This is a walk through the redesign of an antibody Fv against a small target, a putative zinc ribbon domain-containing protein. Residues are numbered sequentially along each chain.

Target sequence: MKQCIACGIPMKKPEDFAMGDTEKEYCKYCSRPDGTMQSYDEKLKSLTGFILKTQGLDENTAKAAAKSMMSKLPAWENID

Starting antibody, VH then VL: VH: EVQLQQSGAELVRPGALVKLSCKASGFTFINSFMHWVKQRPEQGLEWIGWIRPLKGETIYDPRFRGKASITADTSSNTAYLQLSSLTSEDAAVYYCATYKYSFDDATSYWGQGTTLTVSA VL: DIQMTQSPSSLFASLGGKVTITCKASQDIFNFLAWFQHKPGKGPRLLIHYASNLAPGIPSRFSGSGSGRDYSFSISNLEPEDIATYYCLQDFDVYTFGGGTKLEIK

In silico complex, binder last:
């Protein structure tokens, strides 16, 4: 079962893929309206915001957690 | 704005065939997934199937194979649900729906529902 | 075929209170679980997707959690507008609704 390279969720149905395109390596949640993958900075911003809403952490701690989570994913693992 | 406008209430006889419509606006219909859902008071919500208008690809819940046929007309941005060999079990409210996704979010859009009555 | 068992089938609760509804899948659905609110005369409303993510515009007093086969949905600080029927939906392999939970508030 394929996993989104940008967020790690499984992609089984065509609807799970960006633009419904099963050749894409990233999911519907990680695509821009034109079907391109969100950038590192876009994903970092959205994931930091999610952590702030759900975990009650300060912004610097939430951002560090988001970076740590992203560093384990194929789309982001080579970012220095 | 996203809108799904469904056809009006239907009163039909057992054994007949009916075709319900769902006209879409406010989004790119051809690349969407258009869902149909059945609602009966005692059985709740039941997913029927979806269509992807781009190539006409459909998937159905096994319970609706042979009962339901979903089609789309990309020139009018309209999805259709056809129900055959109608019985009292088919009397329900039918909804069309679609989803729009953005970064880590989802929003669902639903039509107003079409009431189907089956009378002897 | 994935089966969804939703409990309870009905609930009574007080304004300002909290309720919890559960759904159990017949197999692992990998957090592909949504929660919907349905009121008479209207189409269903998406509250939560991917087990725990609130849809846009949904108040934070709604929450979802779980993994594997076992999922929970809670409403805290109950308000009169929360009177509705609630459904889980698995969207891992095709789509299957749970049986629904009718919520009534005194």

The starting design straddles the target with both chains. VH F33 rests on target P14, E15 and G20, while VH H35 hydrogen-bonds to E15 and the VH R52 side chain to the backbone of M19 and G20. Further along VH, Y101 lies against K28 and Y29, F103 against R32, Q38 and E42, and D104 forms a salt bridge with K43. On the VL side, F30, F32, Y50 and F92 cover a greasy patch around M1, I9 and P10, and Y95 reaches K13 and E15.

Every structure and every binding outcome below was computed, not measured. Each round alters the working design, meaning the best one so far.

Is it true, as a colleague thinks, that VH F33M + VL N53F is predicted to bind more poorly than the working design? F33 covers P14, E15 and G20; VL N53 only grazes F50.

Result: Yes, the colleague is right: predicted binding is far weaker, and the working design stays. The model finds no reliable placement, so there are no new contacts to read. Methionine has no aromatic ring, which may matter at 33, but the two edits came together.

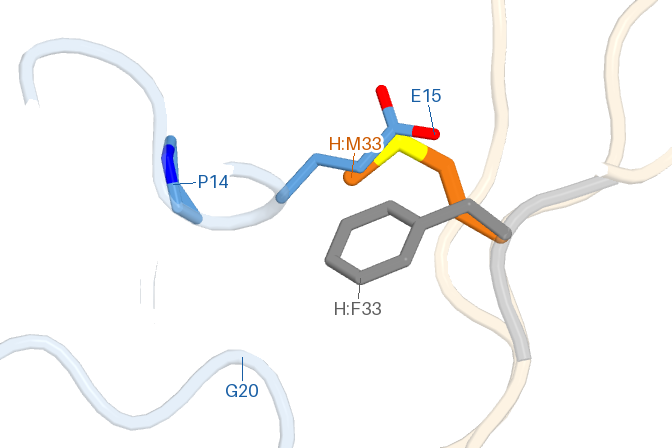
VH F33M near target P14, E15 and G20, with the old side chain gray, the new one orange and the target's residues blue. Throughout, dashed lines are the polar contacts of just the one model drawn; the text counts only contacts that most of the models share.

What's the predicted verdict on VH F33L + VH Y99N + VL Y50K + VL Y95L? F33 is as before, Y99 lightly touches E15, Y50 sits on I9, and Y95 rests on K13 and hydrogen-bonds to E15.

Result: Unfavorable: much weaker predicted binding, so nothing is carried forward. Again no placement is trustworthy. Three aromatic rings and a tyrosine hydroxyl partner for E15 are among the losses, a plausible cause that can't be pinned to one edit.

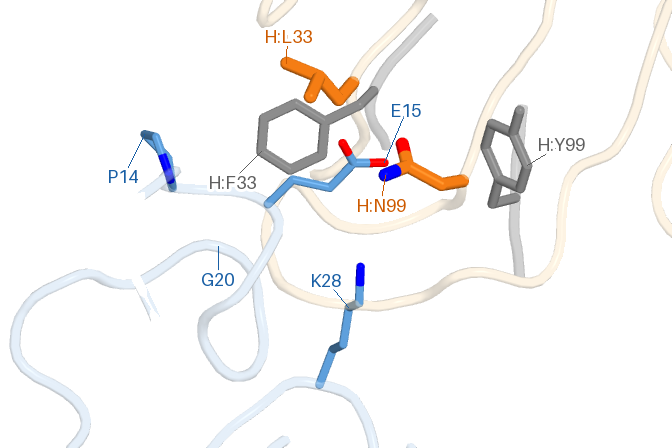
VH F33L and VH Y99N near target P14, E15, G20 and K28.

What is the predicted net effect on binding of VH E57S + VH F103W + VL Y95V? E57 has no lasting contact, F103 lies on R32, Q38 and E42, and Y95 serves K13 and E15.

Result: A large net loss in predicted binding; the working design is unchanged. The pose is too uncertain to interpret. Valine can't supply Y95's hydrogen bond, and tryptophan is bulkier than phenylalanine; either could contribute.

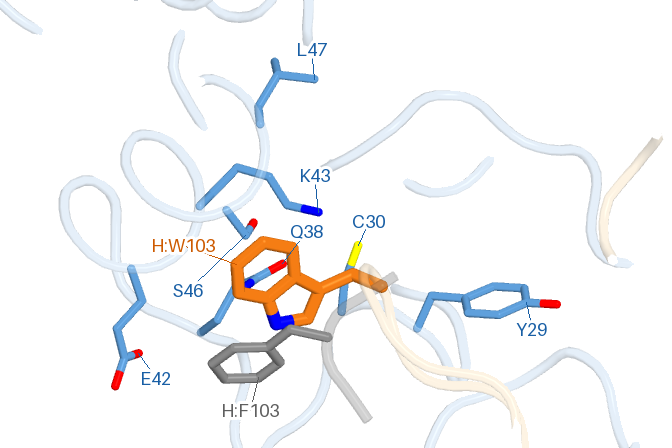
VH F103W near target residues including Y29, Q38, E42 and K43.

If we make VH Y101V + VH D104Y + VL V94F, do we lose predicted affinity? Y101 rests on K28 and Y29. D104 pairs backbone to backbone with Y29, forms its salt bridge with K43 and hydrogen-bonds to S46. V94 grazes K13.

Result: Yes, predicted affinity falls, though less drastically than in the earlier rounds, and the edits are dropped. V101 still covers K28 and Y29, Y104 lies on K43, L47 and F50, and F94 loses its touch. A likely cost is the negative charge facing K43, which tyrosine can't replace.

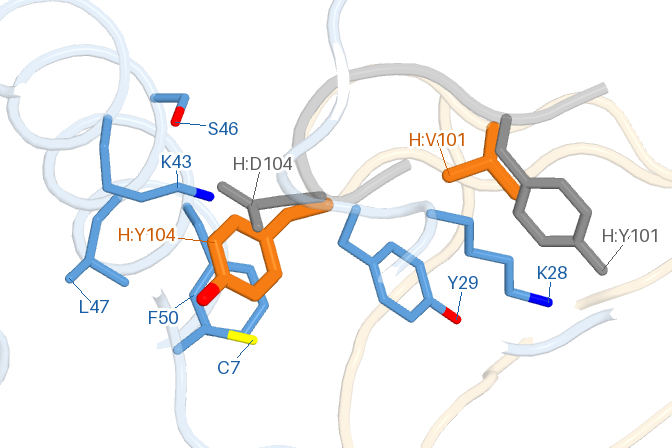
VH D104Y and VH Y101V near target residues including K28, Y29, K43 and F50.

Would a colleague be right to expect poorer predicted binding from VH S102G + VL V94L? S102 only brushes Y29, and V94 only brushes K13.

Result: No, it is predicted to bind more strongly, and both edits join the working design. G102 now brushes K28 as well as Y29, L94 still brushes K13, and VH W50 gains contact with P14. These small shifts don't really explain the gain.

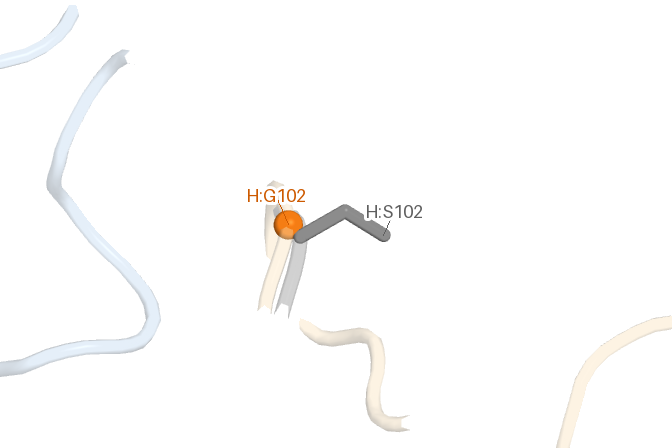
VH S102G, with no target residue close enough to be drawn.

What's the predicted verdict on VH F33H + VH G102L? F33 still covers P14, E15 and G20, and G102 lightly touches K28 and Y29.

Result: Unfavorable: predicted binding is far weaker, and the working design stands. No dependable pose emerges. Histidine is aromatic but smaller and more polar than phenylalanine, so it may suit this spot less well; G102L shares the blame.

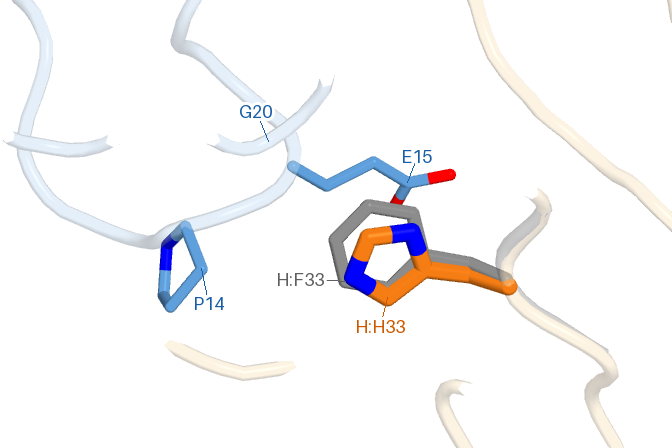
VH F33H near target P14, E15 and G20.

What happens to predicted binding when the working design takes VH Y101V + VH D104E + VL F32K? Y101 rests on K28 and Y29 and hydrogen-bonds to E15 and K28. D104 keeps its links to Y29, K43 and S46, and F32 sits on P10.

Result: A large net loss in predicted binding; all three edits are left behind. K32 gains a salt bridge with D16 and its side chain hydrogen-bonds to the backbone of P10. But V101 keeps only a backbone hydrogen bond to K28, E104 moves onto P33, and H35 loses its bond to E15. Glutamate has aspartate's charge but is longer, which may be why the K43 salt bridge is not kept.

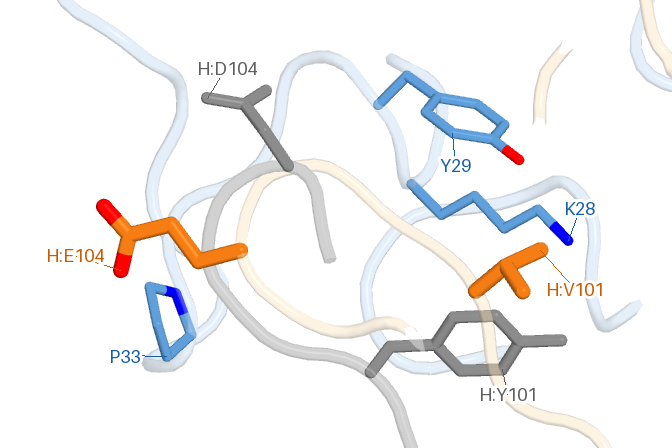
VH D104E and VH Y101V near target K28, Y29 and P33.

If we make VH R52H + VL F30G + VL N31K + VL D93E, do we lose predicted affinity? The R52 side chain hydrogen-bonds to the backbone of M19 and G20, F30 covers M1 and P10, N31 has no lasting contact, and D93 lies against K12.

Result: Yes, predicted affinity falls sharply, and the working design remains. There is no credible pose to inspect. Glycine leaves no side chain to cover M1 and P10, one likely weakness among four simultaneous edits.

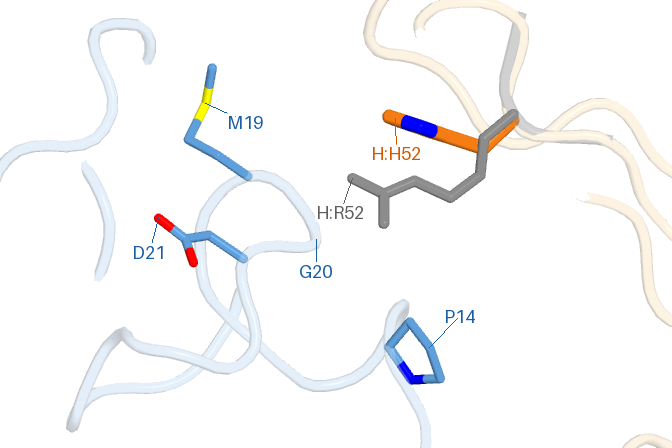
VH R52H near target P14, M19, G20 and D21.

Does VL F32I + VL D93G bind more poorly, as a colleague might predict? F32 sits on P10, and D93 lies along K12.

Result: No, predicted binding is comparable, and without a gain the edits are not adopted. The antibody sits differently here: I32 lightly touches C7 and M69, and G93 lightly touches I51, Q55, A65 and M69. Because the whole pose moves, this says little about either position in the original arrangement.

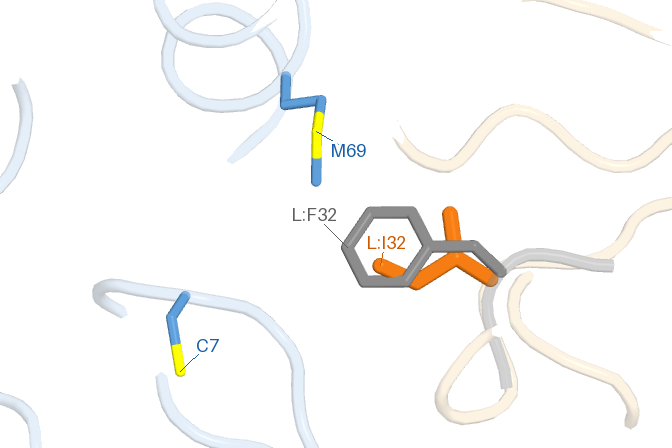
VL F32I near target C7 and M69.

What's the predicted verdict on VH G102S + VH F103Y + VL F30Y? G102 brushes K28 and Y29, F103 covers S31, R32, Q38 and E42, and F30 covers M1 and P10.

Result: Favorable: stronger predicted binding, and all three edits are carried forward. The S102 side chain hydrogen-bonds to the backbone of S31. Y103 hydrogen-bonds to E42, pairs backbone to backbone with Y29, and lies on R32, P33, Q38 and E42. Y30 keeps F30's contacts. Added polar groups on a still-aromatic surface may help, but the edits aren't separated.

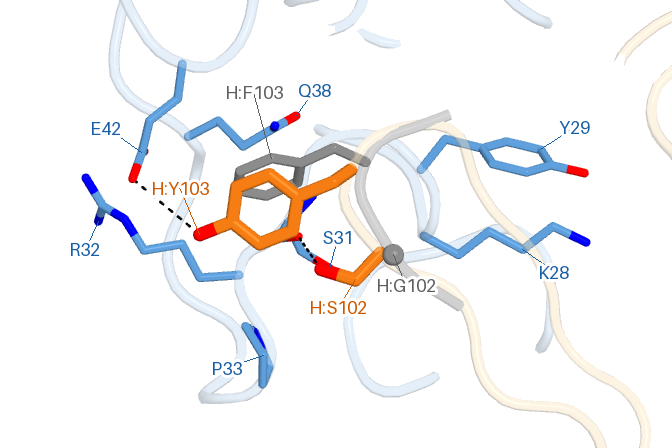
VH F103Y and VH G102S near target residues including Y29, S31, R32, Q38 and E42.

What is the predicted net effect of VH S32N + VH K100E + VL F32I + VL L54G? F32 sits on P10; the other three residues have no lasting target contact.

Result: A net gain in predicted binding, so all four edits enter the working design. I32 still covers P10, and the other replacements still touch nothing lasting. Y101's contact with E15 and VL H49's hydrogen bond to Y29 even disappear, so the contacts don't explain the improvement.

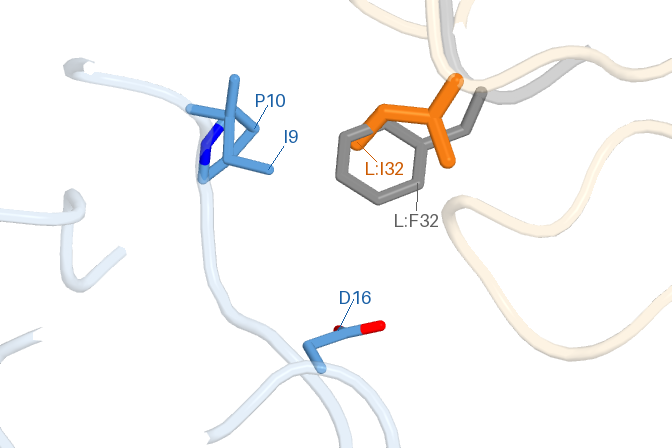
VL F32I near target I9, P10 and D16.

If we make VH Y99F + VH Y103G + VH D105E + VL I32Q, do we lose predicted affinity? Y99 grazes E15 and D105 grazes Y29. Y103 pairs backbone to backbone with Y29 and S31 and covers R32, P33 and Q38. I32 sits on P10.

Result: Yes, predicted affinity falls steeply, and the working design is kept. F99 still grazes E15, but E105 touches nothing lasting, G103 retains only the S31 pairing, and Q32 makes just light contacts around P10. D104 also loses its backbone link to Y29. Missing side-chain bulk at 103 is a likely contributor.

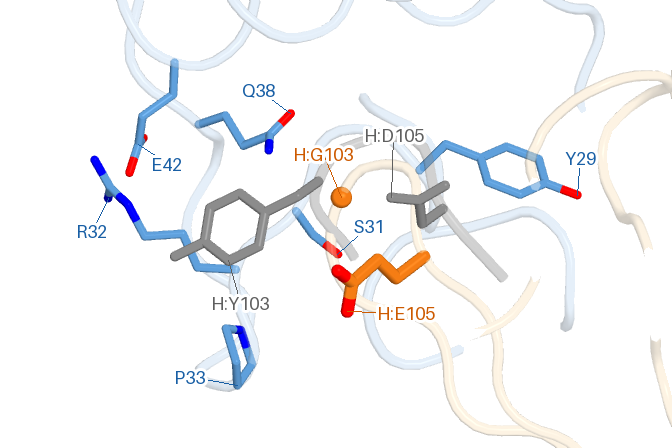
VH Y103G and VH D105E near target residues including Y29, S31, R32, P33 and Q38.

A colleague expects VH Y103F + VL I32F + VL D93E to be predicted a poorer binder; is that so? Y103 and I32 are placed as before, and D93 now forms a salt bridge with K12.

Result: Yes, the colleague is right: predicted binding is far weaker, and no edit is kept. The model offers no trustworthy pose. Phenylalanine sat at both 103 and VL 32 in earlier working designs, and glutamate keeps the negative charge at 93, so the contacts don't explain so large a drop.

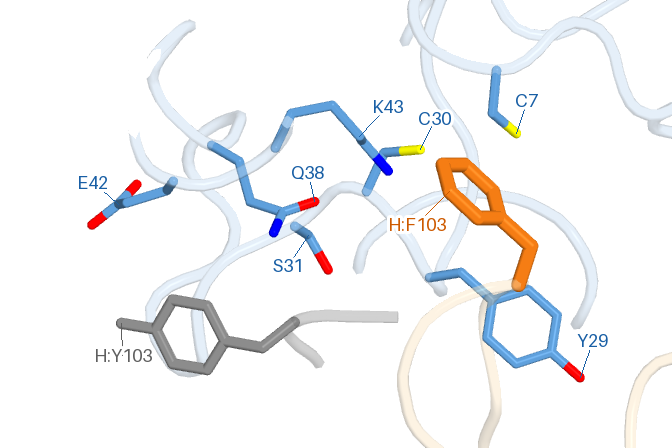
VH Y103F near target residues including Y29, S31, Q38, E42 and K43.

What's the predicted verdict on VH E57Y + VL F92W? E57 lightly touches P14, while F92 covers M1, P10 and K12.

Result: Unfavorable: much weaker predicted binding, and the working design holds. The placement can't be trusted. Tryptophan is larger than phenylalanine and may crowd this patch, though E57Y could be responsible instead.

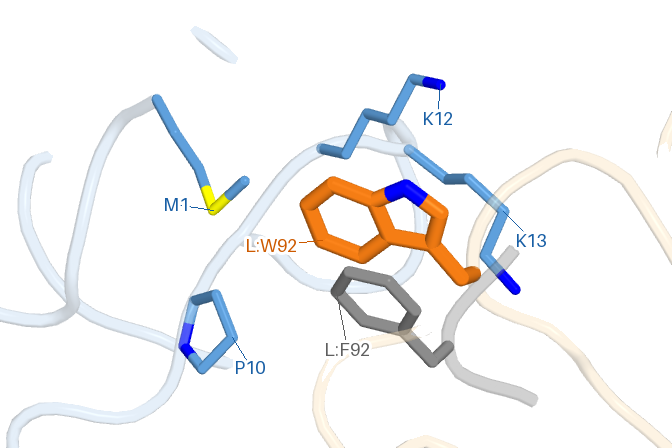
VL F92W near target M1, P10, K12 and K13.

How does predicted binding change overall with VH S102R + VH Y103R + VH D104N? S102 lies on R32 and P33. Y103 pairs with Y29 and S31 and covers R32, P33 and Q38. D104 pairs with Y29, bridges to K43 and hydrogen-bonds to Q38 and S46.

Result: A large net loss in predicted binding; the edits are discarded. R102 only grazes Y29. R103 gains a salt bridge with E42 and touches Q38, while N104 keeps just a hydrogen bond to K43. Adding two positive charges and removing a negative one near R32 and K43 probably hurts.

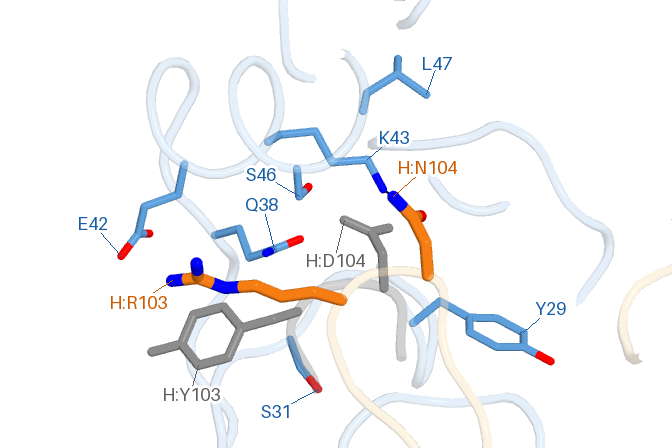
VH Y103R and VH D104N near target residues including Y29, S31, Q38, E42 and K43.

Do we lose predicted affinity with VH S102A + VH D104N + VL I32V + VL L94P? S102 and D104 are placed as in the previous round, I32 covers P10, and L94 grazes K13.

Result: Yes, predicted affinity falls far, and the working design is unchanged. A102 touches only P33, V32 still covers P10, and P94 still grazes K13. N104 keeps its Y29 pairing and hydrogen bonds to K43 and S46, but neutral asparagine can't form the salt bridge, a plausible part of the loss.

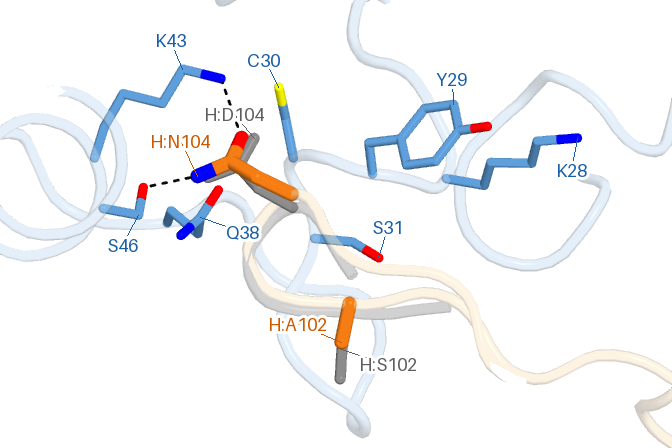
VH D104N and VH S102A near target residues including Y29, S31, Q38, K43 and S46.

The best design overall is therefore the one that took on VH S32N + VH K100E + VL F32I + VL L54G. It also carries VH F103Y, VL F30Y and VL V94L, while VH 102 is back to serine. It is predicted to bind far better than the start.

Final antibody, VH then VL: VH: EVQLQQSGAELVRPGALVKLSCKASGFTFINNFMHWVKQRPEQGLEWIGWIRPLKGETIYDPRFRGKASITADTSSNTAYLQLSSLTSEDAAVYYCATYEYSYDDATSYWGQGTTLTVSA VL: DIQMTQSPSSLFASLGGKVTITCKASQDIYNILAWFQHKPGKGPRLLIHYASNGAPGIPSRFSGSGSGRDYSFSISNLEPEDIATYYCLQDFDLYTFGGGTKLEIK

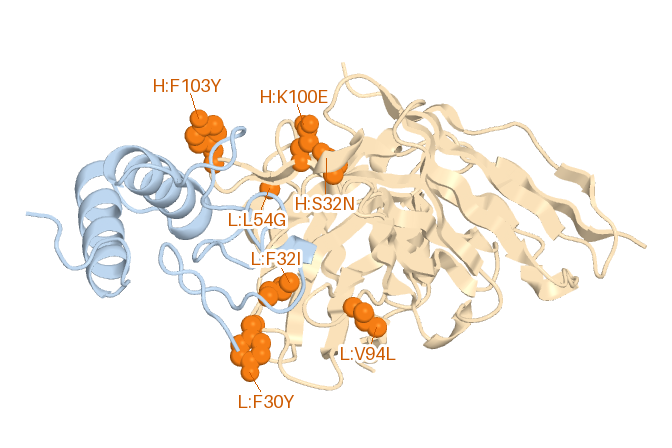
The whole final complex, target pale blue and binder pale orange, with side chains that differ from the start as orange spheres.

So what does this target want from a binder? Every round combined edits, so these are leanings in the predictions, not proofs.

At VH 33, they favor phenylalanine over P14, E15 and G20; methionine, leucine and histidine all appeared in failing combinations. At VH 104, they favor aspartate facing K43. Tyrosine, glutamate and asparagine all lost that salt bridge, and every combination containing them fared worse. At VH 103, an aromatic that isn't too bulky looks best: tyrosine came in with a gain, while tryptophan, glycine and arginine came with large losses. Small serine or glycine suits VH 102 better than leucine or arginine appears to.

On VL, the M1, I9 and P10 patch calls for greasy or aromatic cover: phenylalanine or tyrosine at 30, isoleucine or phenylalanine at 32, tyrosine at 50 and phenylalanine at 92. Tyrosine at VL 95 serves both K13 and E15, and its greasy replacements came with losses. Aspartate at VL 93 suits K12.

What to avoid, on these predictions, is extra positive charge near R32 and K43, loss of the acid at VH 104, and polar or charged side chains over P10. New contacts alone are no guarantee: the salt bridges gained to D16 and E42 both came with large predicted losses.